Designing a minibinder against a Bacteroidota sigma factor

How do you cover a greasy surface while satisfying the polar groups around it? That is the problem posed by our target, an ECF-subfamily RNA polymerase sigma-70 factor from Bacteroidota, whose helices display aliphatic and aromatic side chains among amides and carboxylates.

Here is the target: MAEHVNDTFMQQLNQHLGIAHKVCGLYFDDAEEKQDVIQEMLYQLWRSYPGFDGRSKFSTWMYRVCLNTALTYRRKERKHQSQPLSPGHHQIPDEPAGHQEESIKQLHAAIATLSPLNKAVVLLYLEDLRYEEIAQVTGLTKSNVSVRLVRIKKELEKMLKKQENPYSHANPR

And here is our starting minibinder, 66 residues long: MSRRPKRTRRRLPRAEFDAIAREFGPRYGLPDNATSLVVAYRVVDPDDPDADAVWGFIFYEVLDDE

Backbone model:
Amino acid sequence: MAEHVNDTFMQQLNQHLGIAHKVCGLYFDDAEEKQDVIQEMLYQLWRSYPGFDGRSKFSTWMYRVCLNTALTYRRKERKHQSQPLSPGHHQIPDEPAGHQEESIKQLHAAIATLSPLNKAVVLLYLEDLRYEEIAQVTGLTKSNVSVRLVRIKKELEKMLKKQENPYSHANPR
Amino acid sequence: MSRRPKRTRRRLPRAEFDAIAREFGPRYGLPDNATSLVVAYRVVDPDDPDADAVWGFIFYEVLDDE
Repeated sequence: MAEHVNDTFMQQLNQHLGIAHKVCGLYFDDAEEKQDVIQEMLYQLWRSYPGFDGRSKFSTWMYRVCLNTALTYRRKERKHQSQPLSPGHHQIPDEPAGHQEESIKQLHAAIATLSPLNKAVVLLYLEDLRYEEIAQVTGLTKSNVSVRLVRIKKELEKMLKKQENPYSHANPR
Repeated sequence: MSRRPKRTRRRLPRAEFDAIAREFGPRYGLPDNATSLVVAYRVVDPDDPDADAVWGFIFYEVLDDE
């Protein structure tokens, strides 16, 4: 058991570390807090791996563990303080590298305004998980995932249209 | 098995991170251009060799700047 966790687990973990970073970036802005949460994710993955039966992909299982860890951590932090909702006040700490990265940052900023559960649903959809897999990770029904995604797409389209440069309506030829 | 593993973070300049990645990358199938890496190590209590080993993790990251 421990030998399998050492080799196979470490191989899968390192191939999918991007999952931990994506989930942390979805819910946390502070660099030190992100690092605390990533360390907790690593612990929970290690602790939970003996129960992983391989019926789902490692990446799907890892999303489930990382999201549960992030949401649990976030709930504990919220228990001791009132948090005002401030849509559009989330900032990306790194500077954009170019125009394509600017569009990606606008999408991430729009996603940051969603509820914690809807953030998870849209992340998993963008990572090409099937609706059934999203349901398994989030604890929702498949039909509820479908309904949520319709609403999320509509809301994101509204936010991105409002953030478009008004002067870009001129059609250069 | 039930002991919480020790967790260490090391933020390295790119050149130092690349050296670690070259050493461990083939074993773990590390993706090209990775900016983070986890290494596991086993800690054995020399005073109690029958105790379960405690795992430690070192989380390496590339520094943002410089």

Every structure and outcome here comes from computational prediction, with nothing measured at the bench.

At the outset, the binder's second and third strands cover target M10, L13, L17, I38, L42 and W46. Its first strand runs past target Q35, Q39 and E40, and its first helix meets D7, Q11 and N14. Each mutant is built from, and compared with, the best design so far, which I call the parent.

1. If I had to sum up the prediction for P5W, V38A and A40S together in a word, it would be worse. In the parent, loop residue P5 rests on target Y43 and W46. On the second strand, V38 touches target M10, L13, L17 and L42, and A40 touches M10. The mutant cannot be placed reliably, and we cannot single out one mutation as the cause.

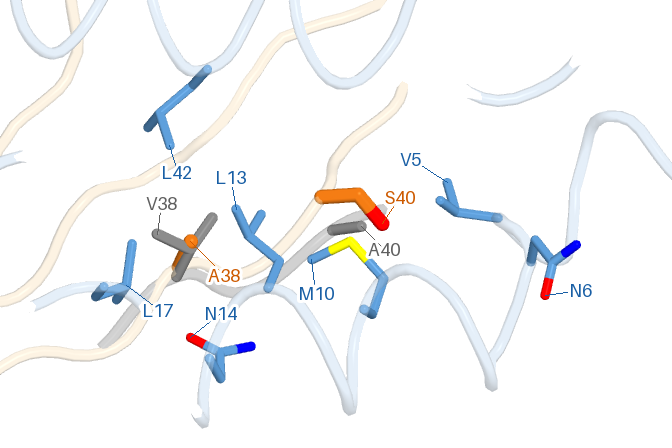
V38A and A40S near target M10, L13, L17 and L42, with old side chains gray, new ones orange and target residues blue. The close-ups each come from a single predicted structure, whose polar contacts are dashed; a bond that most other predictions lack is treated as absent in the text.

2. Predicted binding after V38Q: reduced, tentatively. The parent's valine sits among hydrophobic side chains while its backbone hydrogen-bonds to target N14. With glutamine, no dependable complex emerges. I infer that a longer, polar side chain fits this greasy patch poorly.

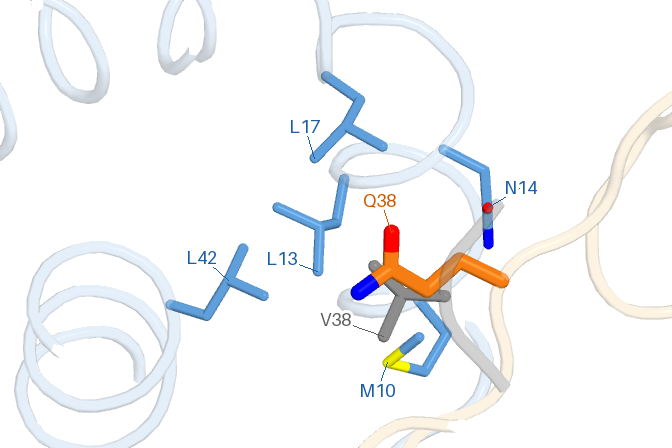
V38Q among target M10, L13, N14, L17 and L42.

3. With T8Q in place, the modelled binder plausibly holds the target about as well as before. Threonine and glutamine both merely graze target Q39 from the first strand, so there seems little to gain or lose. We keep the starting design.

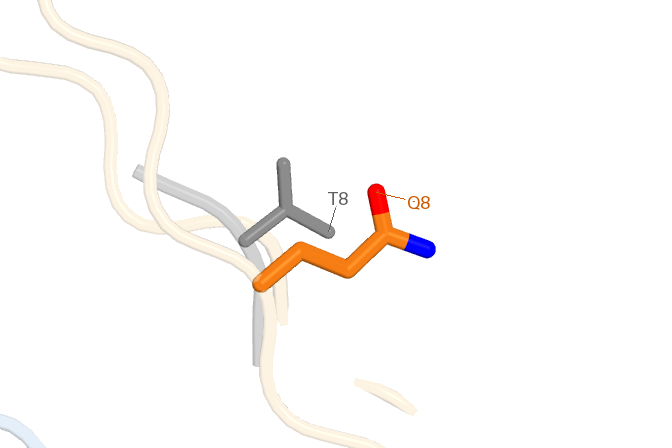
T8Q, with no target residue near enough to be drawn.

4. For the R27W mutant, predicted binding probably improves. Arginine, on the first helix, makes a salt bridge to target D7 and a backbone hydrogen bond to Q11. Tryptophan instead lies against target N6 and bonds to it through the backbone. Nearby, binder F24 gains contact with target H4, while binder Y28 reaches target N6 and hydrogen-bonds to the V5 backbone. The ring may help settle the target's N-terminal segment against the helix. R27W is carried forward.

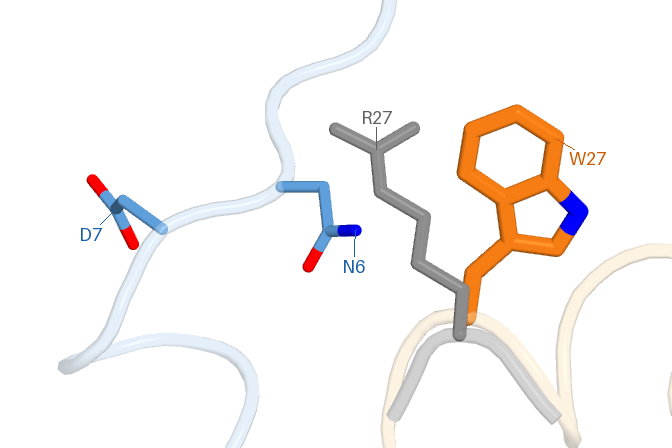
R27W beside target N6 and D7.

5. As for F59Y, it is predicted to bind much like the parent. This third-strand ring still touches target I38 and L42, its new hydroxyl hydrogen-bonds to H21, and binder W27 gains a backbone bond to target Q11. Perhaps stripping water from the hydroxyl offsets these gains. The parent stays.

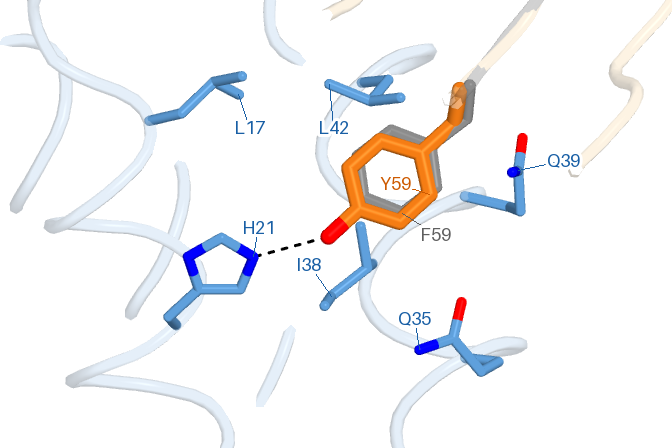
F59Y with target H21, I38 and L42.

6. My summary of the prediction for L37Y, V38D and R42L: far worse. All lie on the second strand. Binder L37 only brushes target N14 and L17, V38 occupies the hydrophobic patch, and R42 holds target E3 by backbone pairing and a salt bridge while touching V5. No credible arrangement remains. Burying a carboxylate and losing a charge pair could each be costly.

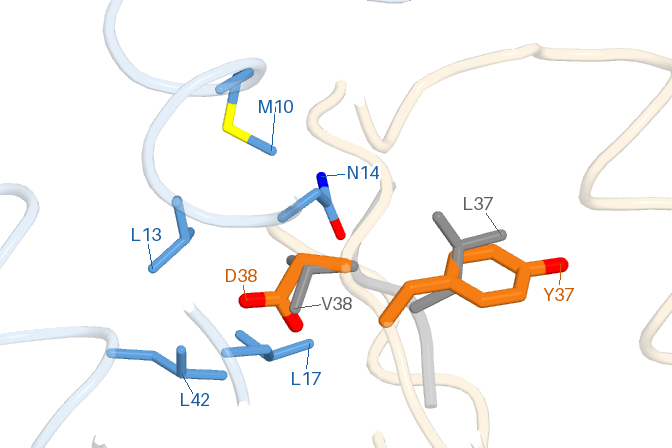
V38D and L37Y laid onto the parent's pose, near target M10, N14, L17 and L42.

7. Computed binding after P5L, R42Q and F57E: sharply reduced, tentatively. In the parent, P5 and third-strand F57 both touch target W46, and R42 pairs with target E3. The mutant's position is uncertain. Glutamate seems a poor partner for the tryptophan's face, and glutamine cannot form a salt bridge, but these effects are entangled.

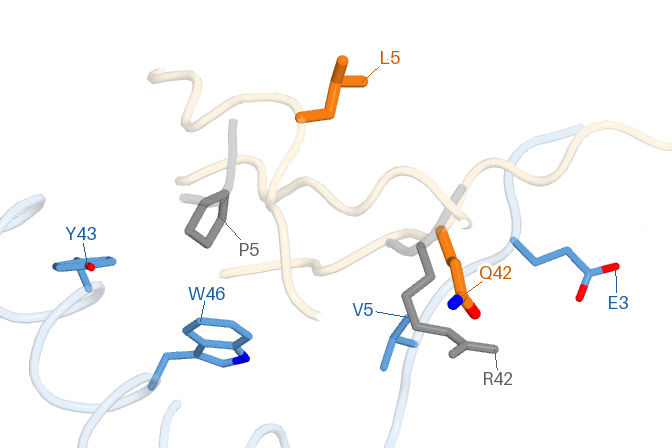
R42Q and P5L with target E3, V5, Y43 and W46.

8. With G29L in place, the binder plausibly binds far worse in the prediction. This loop glycine scarcely reaches target Q15, so its contacts do not explain why the mutant finds no convincing fit. The loop may need a backbone shape, or a tight clearance, that suits glycine.

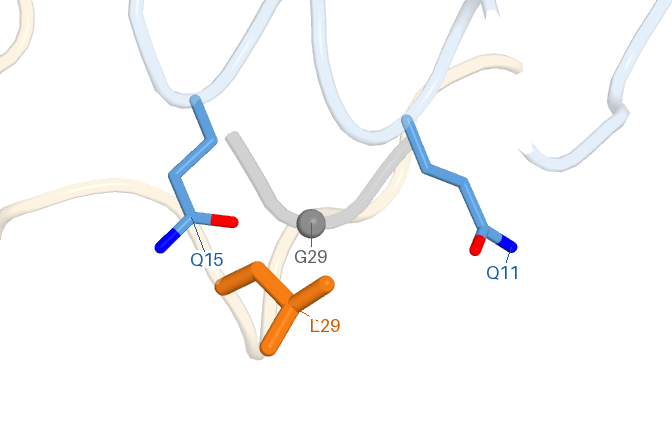
G29L near target Q11 and Q15.

9. For R42L alone, modelled binding probably deteriorates, and by a lot. Arginine's contacts with target E3 and V5 give way to an unresolved complex. Leucine could still offer backbone hydrogen bonds, so I suspect the long, positive side chain helps hold the two strands together.

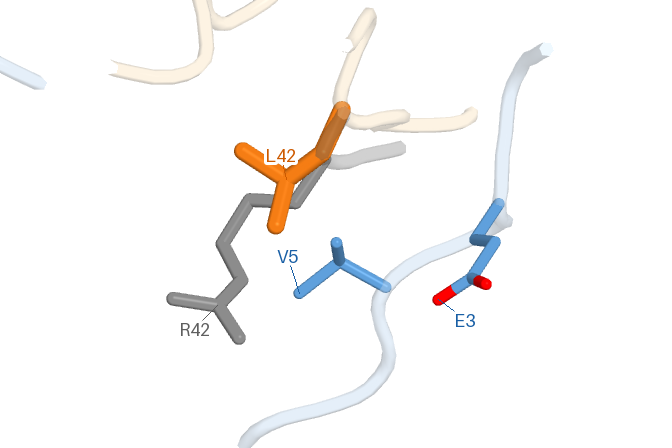
R42L beside target E3 and V5.

10. Turning to Y28R, R42Y and E61I, this mutant is predicted to bind far more loosely. The parent's Y28 touches target N6, M10, Q11 and N14 and bonds to the V5 backbone, while its third-strand E61 hydrogen-bonds to target Q35. We have no trustworthy new contacts to compare. Losing R42 again might suffice, so the other mutations' costs remain unknown.

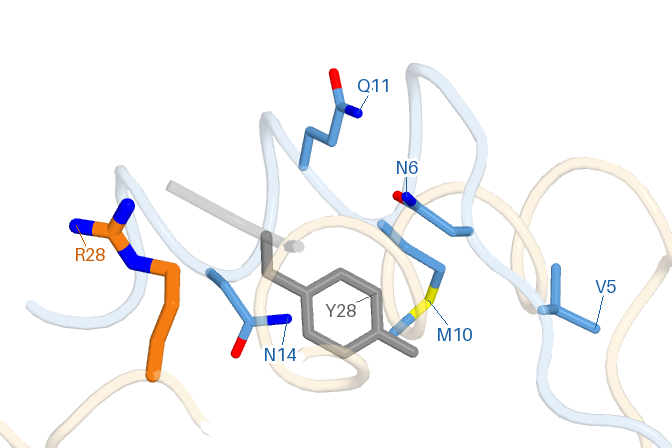
Y28R laid onto the parent's pose, among target V5, N6, M10, Q11 and N14.

11. If I sum up F24A, Y41R and F59M, the computed verdict is far worse. Binder F24 on the helix and Y41 on the second strand both contact target H4, while F59 covers target I38 and L42. The mutant has no well-defined placement. Removing three aromatic rings may loosen both regions, though I cannot apportion the damage.

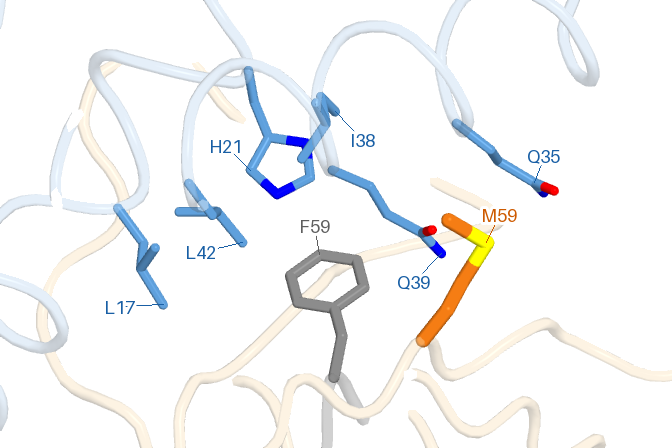
F59M with target L17, H21, I38 and L42.

12. Expected binding after A40K: reduced, tentatively. Lysine keeps alanine's backbone pairing with target V5 and contact with M10, adding contact with V5 and a salt bridge to D7. Binder W27 and Y41 gain contacts too, but R42 loses target V5 and E61 loses its bond to target Q35. Accommodating lysine may cost more than the salt bridge repays. Our parent still carries only R27W.

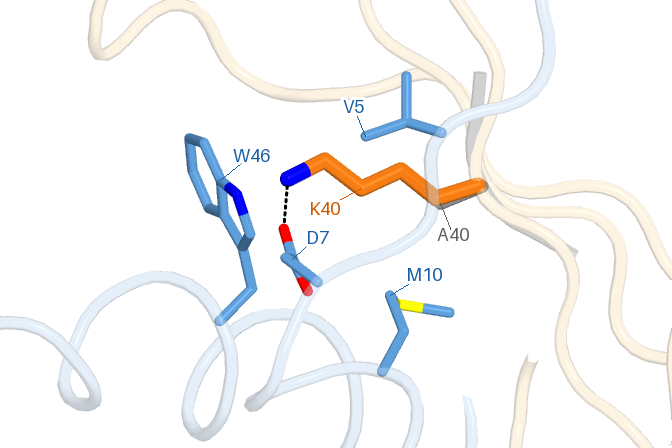
A40K among target V5, D7, M10 and W46.

13. With R7F in place, the modelled binder plausibly binds better. On the first strand, arginine touches target Q39, bonds to its backbone and forms a salt bridge with E40. Phenylalanine gives up those polar bonds and lies against target Q39, L42 and Y43. Binder A40 and F57 also gain contact with target V5 and M10, respectively. Burying nonpolar surface appears worth more here than pairing charges. R7F joins the parent.

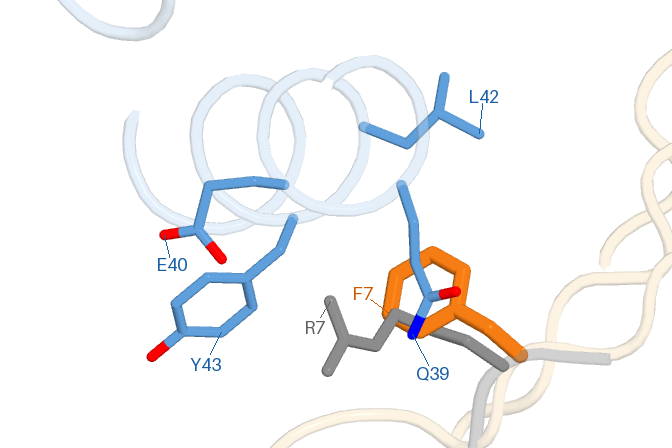
R7F with target Q39, E40, L42 and Y43.

14. For the mutant combining F24E, G29V and V38D, predicted binding probably deteriorates severely. Acids replace the ring against target H4 and the valine in the hydrophobic patch, and the loop near target Q15 loses its glycine. No reliable complex results. Each change resembles part of an earlier setback, and any could contribute.

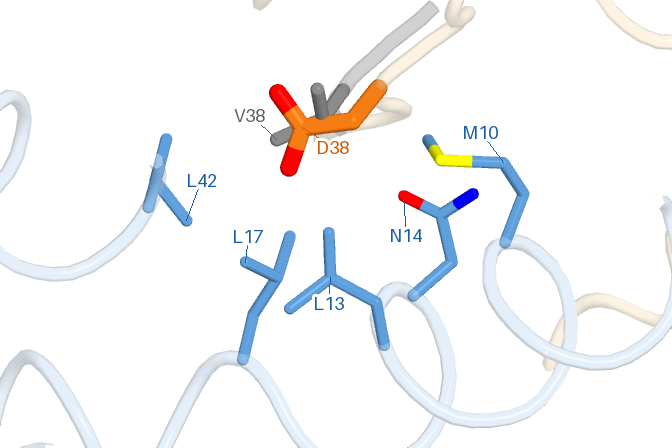
V38D among target M10, L13, N14, L17 and L42.

15. As for V38A, G56E and F59Y, together they are predicted to bind more tightly. Alanine sheds valine's hydrophobic contacts but retains the backbone bond to target N14. Tyrosine keeps phenylalanine's contacts with target L17 and I38, adding L42 and a hydrogen bond to H21. Third-strand position 56 has no persistent target contact before or after. Elsewhere, binder Y28 gains a bond to target H4, and Y41 reaches target A2 and E3. In earlier parents, V38A belonged to a losing mutant and F59Y was neutral, so context may matter and none earns the credit alone. We keep all three.

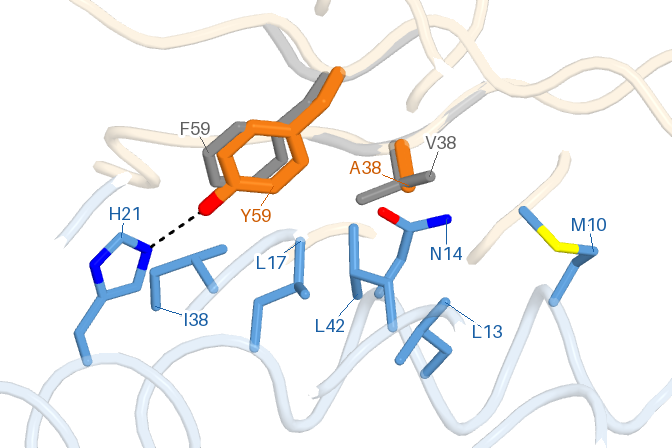
F59Y and V38A with target N14, L17, H21, I38 and L42.

16. In short, the prediction for R4W, V39T and Y59S is far worse. At loop position 4, tryptophan retains contact with target Y43 but loses the salt bridge to E40. Second-strand position 39 only skims target H4 and M10 either way. Serine loses all of tyrosine's contacts, and binder W27 parts from target H4. I suspect the uncovered hydrophobic surface, although Y59S is not tested alone. The parent stands.

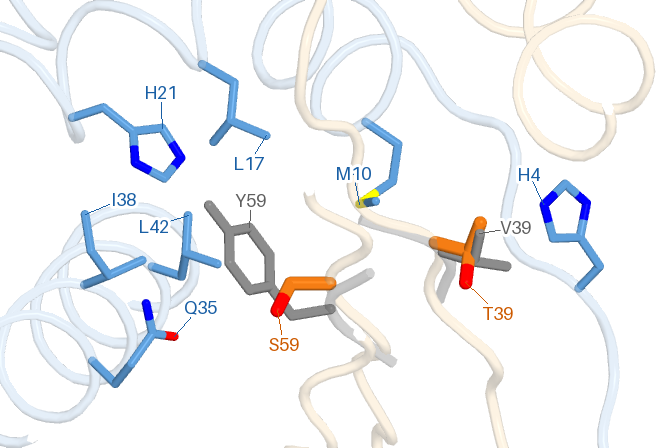
Y59S and V39T with target H4, M10, L17, H21, I38 and L42.

The best design therefore carries R7F, R27W, V38A, G56E and F59Y. It is predicted to bind far better than the start, with moderate confidence in the modelled interface.

Here is its sequence: MSRRPKFTRRRLPRAEFDAIAREFGPWYGLPDNATSLAVAYRVVDPDDPDADAVWEFIYYEVLDDE

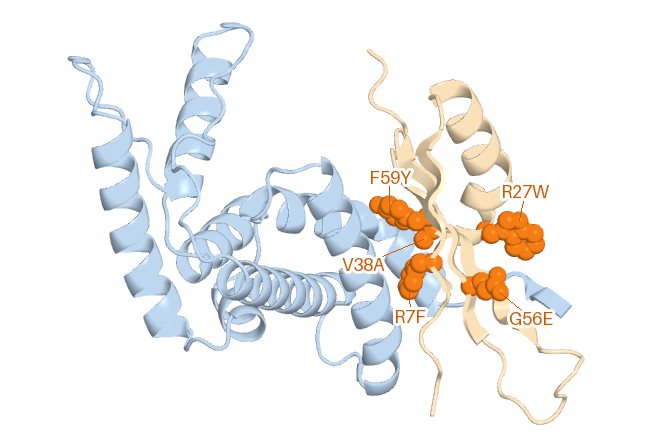
The final complex, with the target pale blue, the binder pale orange and the side chains that differ from the start as orange spheres.

So what does this target want? The predictions favor a binder strand that pairs with its N-terminal segment, with binder A40, R42 and V44 facing target V5, E3 and M1. They favor a small side chain at 40 and arginine at 42, although the final model lacks that arginine's salt bridge. Aromatic binder residues F24, W27, Y28 and Y41 gather around target H4.

Across the target's helices, the predictions favor a ring at binder position 7 and probably at 59, with P5, W55 and F57 covering target W46. Binder position 38 suits a compact nonpolar residue, and 29 is best left as glycine. They argue against polar or acidic side chains at 38, lysine at 40, replacing R42, and stripping aromatic rings from the interface.